Student: Which surface of the target does the binder cover? We have a ubiquitin-like domain-containing protein from Triparma and a nanobody, each numbered sequentially along its chain.

Target: MSAAVQPMSIRVKHSTKESSQTFFIPCLRSSSFLSIKQQISEALGQNAITSSPNQSPSNIQLLLKIETGTKELPDLGTISDHMIENDSVMYAAFRKEGGSWEEIGGD

Starting nanobody: QVQLVESGGGLVQAGGSLRLSCAASGIIVNRVRMAWYRQDPGKQRALVARINIGGVLQYDDSVKGRFTISRDNAKNTVHLQMNSLKPEDTAVYYCNAVDRERISEYWGQGTQVTVSS

Here is the predicted structure of the unmutated complex.
Amino acid sequence: MSAAVQPMSIRVKHSTKESSQTFFIPCLRSSSFLSIKQQISEALGQNAITSSPNQSPSNIQLLLKIETGTKELPDLGTISDHMIENDSVMYAAFRKEGGSWEEIGGD
Amino acid sequence: QVQLVESGGGLVQAGGSLRLSCAASGIIVNRVRMAWYRQDPGKQRALVARINIGGVLQYDDSVKGRFTISRDNAKNTVHLQMNSLKPEDTAVYYCNAVDRERISEYWGQGTQVTVSS
Repeated sequence: MSAAVQPMSIRVKHSTKESSQTFFIPCLRSSSFLSIKQQISEALGQNAITSSPNQSPSNIQLLLKIETGTKELPDLGTISDHMIENDSVMYAAFRKEGGSWEEIGGD
Repeated sequence: QVQLVESGGGLVQAGGSLRLSCAASGIIVNRVRMAWYRQDPGKQRALVARINIGGVLQYDDSVKGRFTISRDNAKNTVHLQMNSLKPEDTAVYYCNAVDRERISEYWGQGTQVTVSS
């Protein structure tokens, strides 16, 4: 089986002062980061009254920690484009009121 | 009508294990979002673990690596395997289901887990 279709899983950590959680997301090396954000959005669910997502994919930023800080993963990029391995950790930041991103935790 | 019935709670020594079960009727566990929450006295319920239809798993980091949520579709049951238990895991644990087709949320009555040192 080629590497592009081999099943894999990634961990996406979301940490705030109030809580710290990890999503384990099944994916493929060909998966786009937009599709990862969509899976997180679906996992977080939606408001029961309005049917609006509790967190929209456009309000989720995916990040890798690198030696020089953090690197944003663009929506159209893929797991393979960034050479992300099985069981790797990336981070999610949610957009706050006012439009800025959460500061991700230092783990 | 939907019912969620938890079982498997009890008293266990630190370092031990428990397996919680949530038997569902009136819904199909692989067609809804299933979760385990915990409640400490005087606090709101807090998410412990969640499993979505698409297979995404979500854990509070205090239990990641020690607890595992899973479905048994043949028995229409969701489990929480709790290993390496600590006294701070002591709480009432609730099974939760969210049925997006019915736009509804369901809760069990809870099961007590007590971890002694």

Tutor: It covers an exposed strand, from target Ser20 to Ile25, and a neighboring helical stretch leading into a loop. The nanobody's CDR2 and nearby framework pair with the strand, backbone to backbone, while CDR1 and CDR3 reach target residues between Ala43 and Ala48. All structures and binding outcomes here are computed rather than measured.

Student: What does p.Arg33Lys do in the binder's CDR1?

Tutor: It outperforms the starting design in silico. Arg33 hydrogen-bonds to the backbone of target Ala43 and Leu44, whereas Lys33 bonds to that of Glu42, and binder Arg100 loses contact with target Gln46. Both side chains can donate to backbone carbonyls, so the contacts don't clearly explain the gain. This becomes the working design, the basis for further mutations and comparisons.

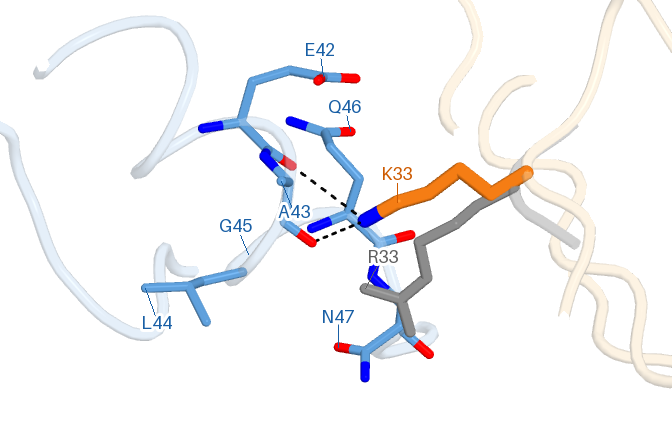
The p.Arg33Lys mutation near target Glu42, Ala43 and Leu44, with the old side chain gray, the new one orange and target residues blue. Dashes in these pictures mark polar contacts in a single prediction; a bond that most other predictions lack is treated as absent in the text.

Student: And p.Gln58Glu, in CDR2?

Tutor: That is predicted to weaken binding greatly. Gln58 hydrogen-bonds to target Gln21 and rests against Phe23; with glutamate, the nanobody cannot be placed reliably. The shape is similar, so the likely cost is losing the amide donor and putting a charge beside an aromatic ring.

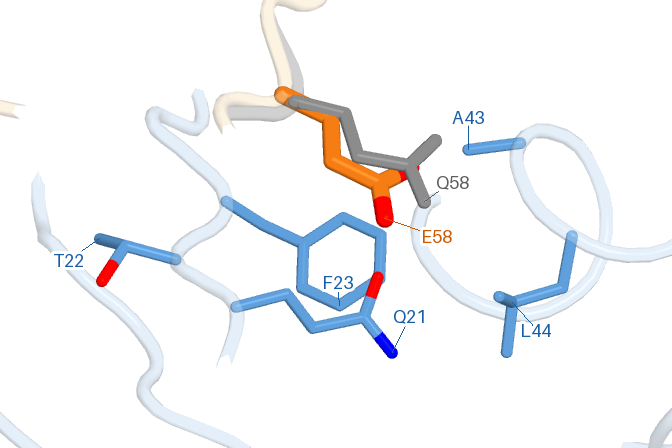
The p.Gln58Glu variant laid onto the earlier pose, near target Gln21 and Phe23.

Student: What about its neighbor, with p.Tyr59His?

Tutor: This variant underperforms badly in silico. Tyr59 pairs its backbone with target Thr22 and lays its ring against Phe24. Histidine leaves the binding position uncertain, perhaps because its smaller, more polar ring covers Phe24 poorly.

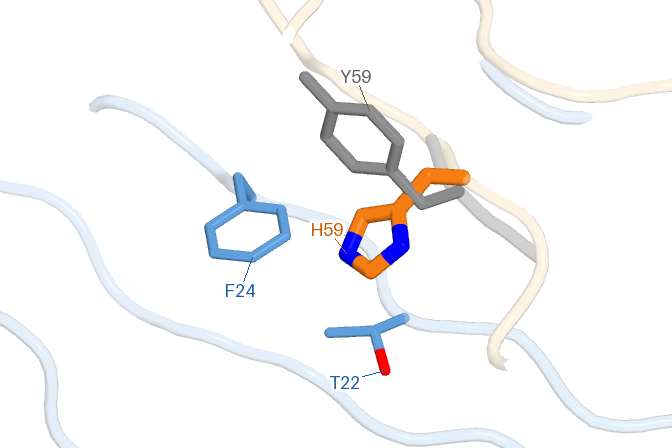
The p.Tyr59His mutation beside target Thr22 and Phe24.

Student: How does p.Glu105Gln fare in CDR3?

Tutor: It is computed to be neutral. Glu105 only grazes target Asn47, and Gln105 grazes Gln46 and Asn47. The negative charge seems dispensable at this fringe, and the working design keeps glutamate.

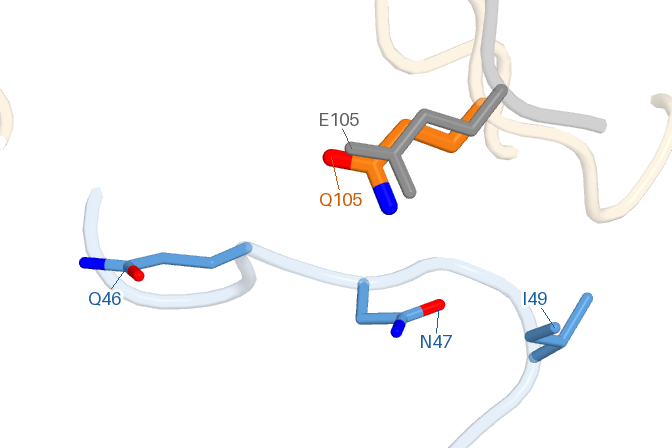
The p.Glu105Gln mutation near target Gln46, Asn47 and Ile49.

Student: Suppose CDR2 takes p.Arg50Gln and p.Leu57Gln together.

Tutor: The pair is computed to be highly unfavorable. Arg50 only brushes target Ala43, while Leu57 bonds to Phe24 through the backbone and also leans against it. The variant has no dependable arrangement on the target, and either glutamine could be responsible.

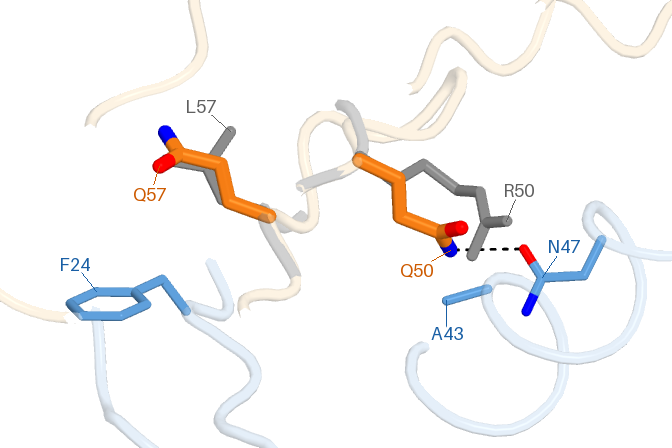
The p.Arg50Gln and p.Leu57Gln mutations with target Phe24, Ala43 and Asn47.

Student: And p.Leu57Thr combined with p.Ile103Trp, in CDR3?

Tutor: Together they are predicted to weaken binding severely. In the working design, Leu57 sits against target Phe24 and Ile103 against Ile49; the variant's placement is unresolved. Threonine is shorter and more polar than leucine, and tryptophan much bulkier than isoleucine, but their effects cannot be separated.

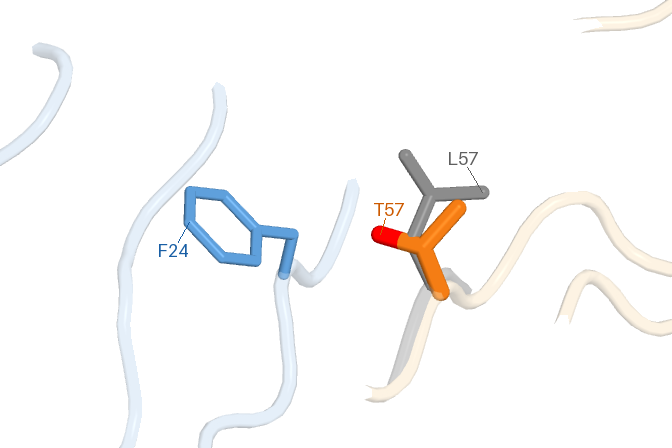
The p.Leu57Thr mutation beside target Phe24.

Student: What happens with p.Leu57Ala and p.Tyr59Phe?

Tutor: They underperform by a wide margin in silico. Both original residues pair with the target strand and flank Phe24, and no trustworthy binding geometry emerges without them. Alanine removes most of a side chain and phenylalanine only a hydroxyl, yet we cannot assume the larger change is to blame. The working design still carries only p.Arg33Lys.

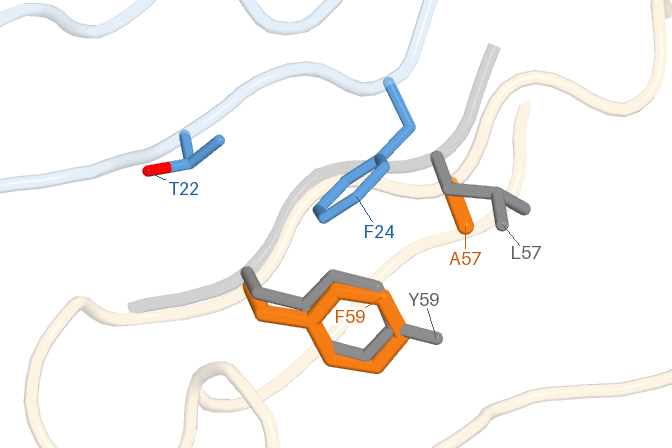
The p.Leu57Ala and p.Tyr59Phe variant laid onto the earlier pose, beside target Thr22 and Phe24.

Student: What about p.Lys33Arg along with p.Val98Ile, in CDR3?

Tutor: This combination is predicted to strengthen binding. Val98 touches target Asn47, while the larger Ile98 also reaches Ala48 and Ile49. Residue 33 trades its bond to the Glu42 backbone for a hydrogen bond to Asn47 and contact with Gln46. Binder Asn52 and Ile53 also engage Gln46, although the contacts of binder Val56 with Gln39, Asp61 with the Gln21 backbone and Ile103 with Ile49 are lost.

This new working design differs from the start only by p.Val98Ile, so isoleucine accounts for the gain over the start, plausibly by filling space against the target loop.

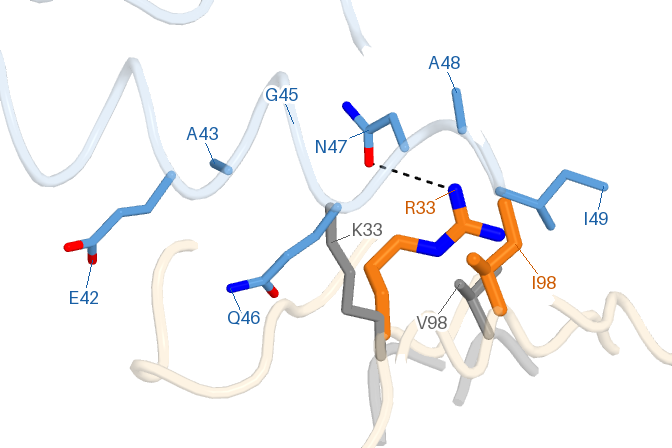
The p.Lys33Arg and p.Val98Ile mutations near target Glu42 and Gln46 through Ile49.

Student: Back in CDR2, what does p.Val56Ile do?

Tutor: It is computed to be unfavorable. Val56 nestles between strand and helix, against target Phe23 and Ala43. Isoleucine keeps those contacts and adds Gln39, but binder Asn52 loses Ala43. The extra carbon may crowd an already filled space, so valine stays.

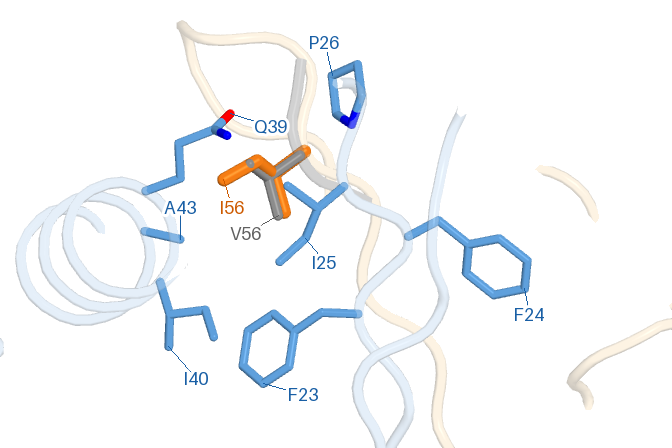
The p.Val56Ile mutation among target Phe23, Ile25, Gln39 and Ala43.

Student: And p.Glu105Arg?

Tutor: A large weakening of binding is predicted. Glu105 now skims target Ile49, and Arg105 skims Asn47 as well. Elsewhere, binder Arg33 and Arg50 lose Asn47 and Ile53 loses its bond to Gln46, while the contacts lost in the Ile98 variant return. Since glutamine is tolerated here in the earlier design, the trouble probably lies in added bulk or positive charge near the binder's other arginines.

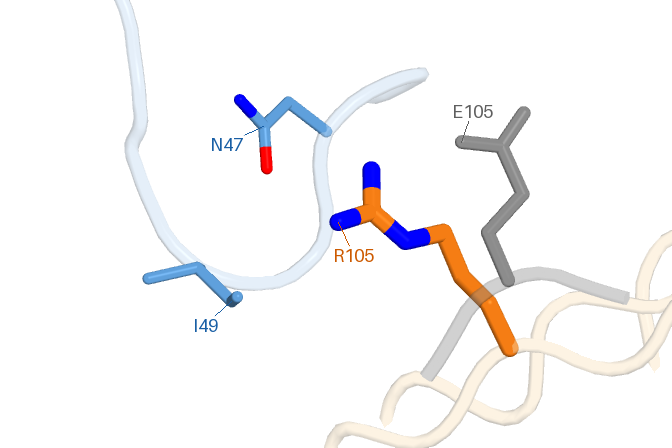
The p.Glu105Arg mutation near target Asn47 and Ile49.

Student: How does p.Val56Leu compare with the working design?

Tutor: It underperforms heavily in silico. Valine's fit against target Phe23 and Ala43 gives way to an uncertain placement of the whole nanobody. Leucine, like isoleucine, is larger, and it branches farther from the backbone, which suggests this niche limits both size and shape.

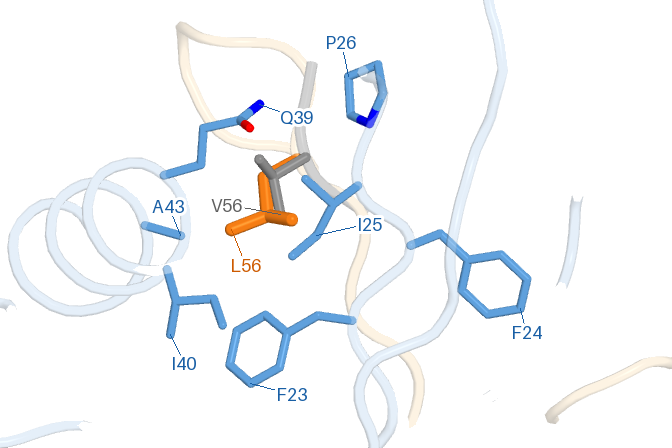
The p.Val56Leu variant laid onto the earlier pose, among target Phe23, Ile25, Gln39 and Ala43.

Student: What is the result of p.Leu57Pro?

Tutor: Proline is computed to be strongly unfavorable. Leu57 has a backbone hydrogen bond and side-chain contact with target Phe24, whereas the variant yields no credible complex. Proline lacks an amide hydrogen and restricts the backbone, so it probably disrupts the strand pairing.

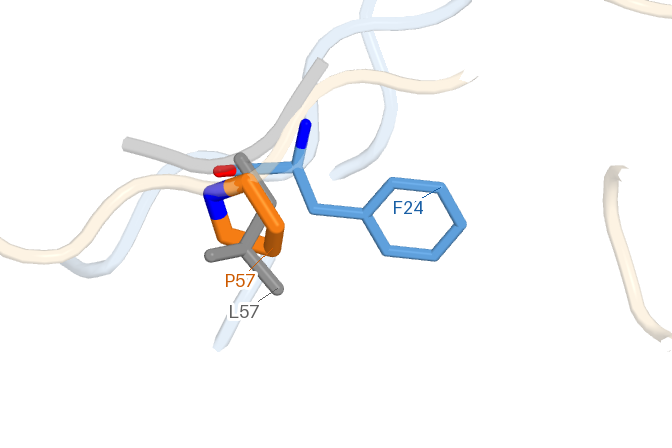
The p.Leu57Pro variant laid onto the earlier pose, beside target Phe24.

Student: And p.Asn52Tyr, also in CDR2?

Tutor: Tyrosine outperforms asparagine in silico. Asn52 touches target Ala43 and Gln46; Tyr52 keeps these and extends to Asn47, lying against it and forming a hydrogen bond. Binder Arg100 gains contact with Gln46, while Ile98 lets go of Ala48. A broad ring with a polar tip seems suited to this amide-rich helical surface. The working design now carries p.Asn52Tyr and p.Val98Ile.

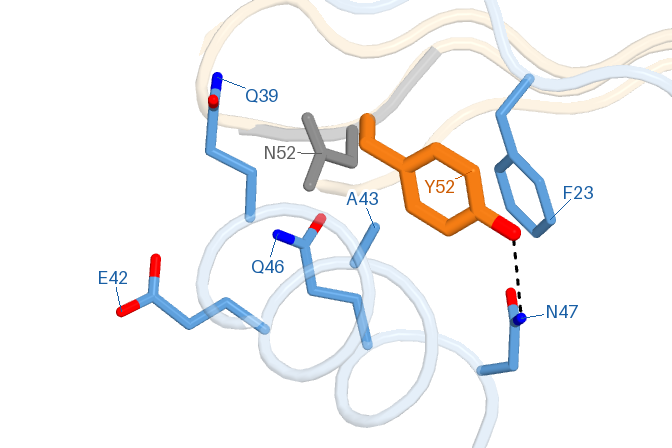
The p.Asn52Tyr mutation near target Ala43, Gln46 and Asn47.

Student: What does p.Leu57Lys do?

Tutor: Predicted binding is essentially unchanged. Lysine gives up leucine's side-chain contact with target Phe24 but preserves the backbone hydrogen bond. Alongside proline, this suggests the backbone matters most here, and it cautions against blaming position 57 for the earlier paired mutations. Leucine is retained.

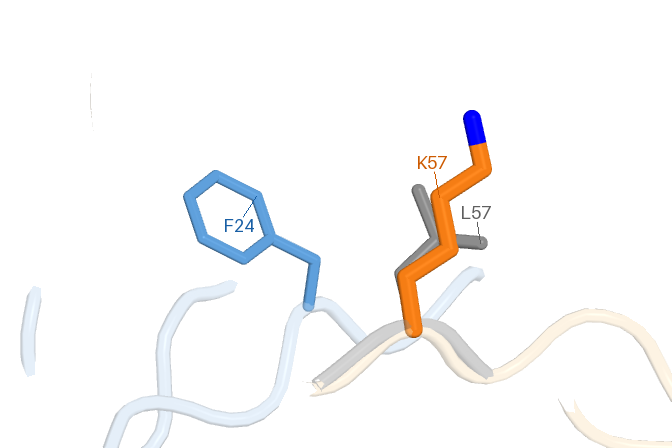
The p.Leu57Lys mutation beside target Phe24.

Student: How about p.Ile53Leu, in the same loop?

Tutor: The two perform alike in silico. Each rests against target Gln46 and hydrogen-bonds to it through the binder's backbone, so branching appears unimportant. Ile53 stays.

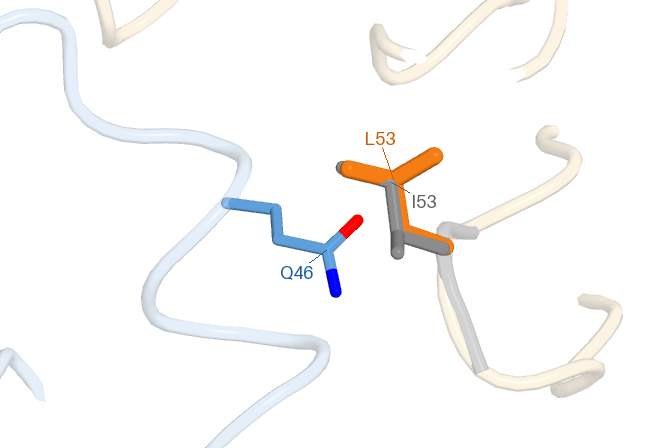
The p.Ile53Leu mutation beside target Gln46.

Student: And p.Ser104Asn, in CDR3?

Tutor: It is computed to make no real difference and is not adopted. Serine and asparagine both lie just within reach of target Ile49. Binder Arg100 loses its bond to the Ala48 backbone, apparently at little cost.

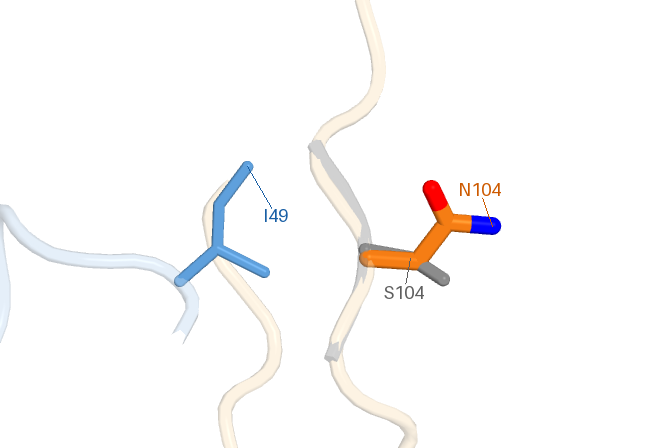
The p.Ser104Asn mutation near target Ile49.

Student: What happens with p.Arg100Glu?

Tutor: The charge reversal is predicted to weaken binding sharply. Arg100 hydrogen-bonds to the backbone of target Gly45, Ala48 and Thr50 and lies along Gly45 and Gln46. Glutamate makes only glancing contact, and new contacts from binder Tyr52 to Phe23 and Asp60 to Gln21 do not compensate. Arginine likely serves the exposed carbonyls where the helix ends, to which a carboxylate cannot donate.

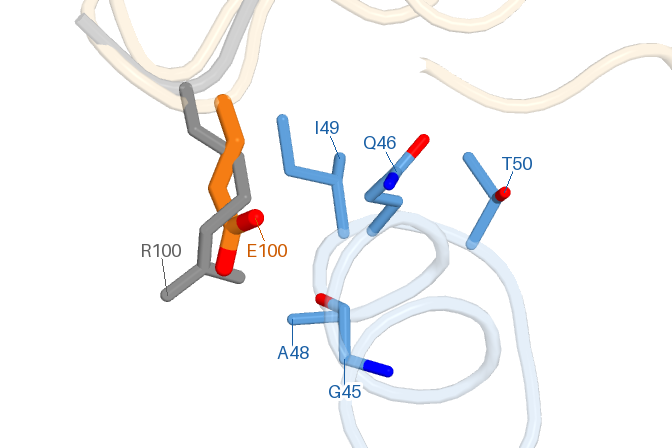
The p.Arg100Glu mutation near target Gly45, Gln46, Ala48 and Thr50.

Student: What about p.Ile53Thr with p.Ile103Pro?

Tutor: This variant is about level with the working design in silico. Thr53 keeps the backbone bond to target Gln46 and replaces isoleucine's nonpolar contact with a side-chain hydrogen bond. Pro103 settles against Ile49, where Ile103 only brushes Ile49 and Thr50. Both may be tolerated, or their effects may cancel; neither is carried forward.

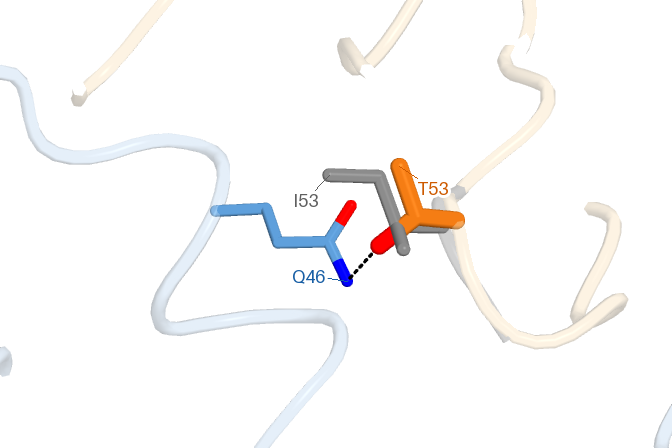
The p.Ile53Thr mutation beside target Gln46.

Student: Which design comes out best overall?

Tutor: The one with p.Asn52Tyr and p.Val98Ile, and with Arg33 restored. It far outperforms the start in silico, and its interface is predicted with confidence.

Its sequence is: QVQLVESGGGLVQAGGSLRLSCAASGIIVNRVRMAWYRQDPGKQRALVARIYIGGVLQYDDSVKGRFTISRDNAKNTVHLQMNSLKPEDTAVYYCNAIDRERISEYWGQGTQVTVSS

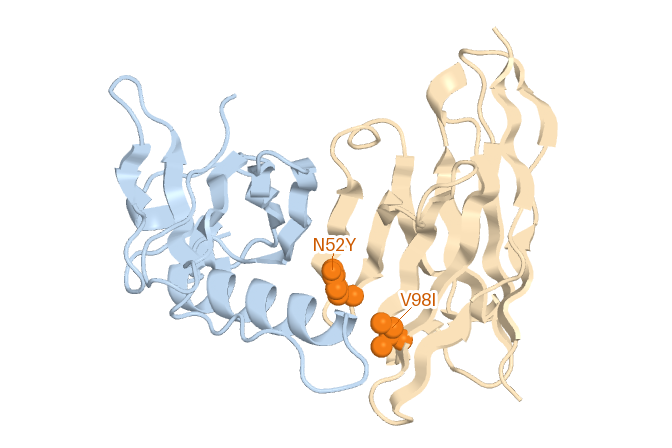
The final complex, with the target pale blue, the binder pale orange and side chains that differ from the start as orange spheres.

Student: So what does this target want from a binder?

Tutor: Along the strand, the predictions favor backbone pairing from binder residues 57, 59 and 61 to target Phe24, Thr22 and Ser20. They favor a neutral amide at 58, tyrosine at 59 and a compact valine at 56. Binder Asp61 also forms a salt bridge with target Lys13, and Lys64 bonds to Thr22, though no variant tests either.

At the helix and loop, they favor tyrosine at 52 to cover target Gln46 and Asn47, isoleucine at 98 against Asn47 and Ile49, and arginine at 100 to bond with the target backbone. Arg33 adds a hydrogen bond to Asn47, while positions 53 and 104 appear more permissive.

The predictions argue against enlarging residue 56, and against proline at 57, histidine at 59, glutamate at 58 or 100, and arginine at 105.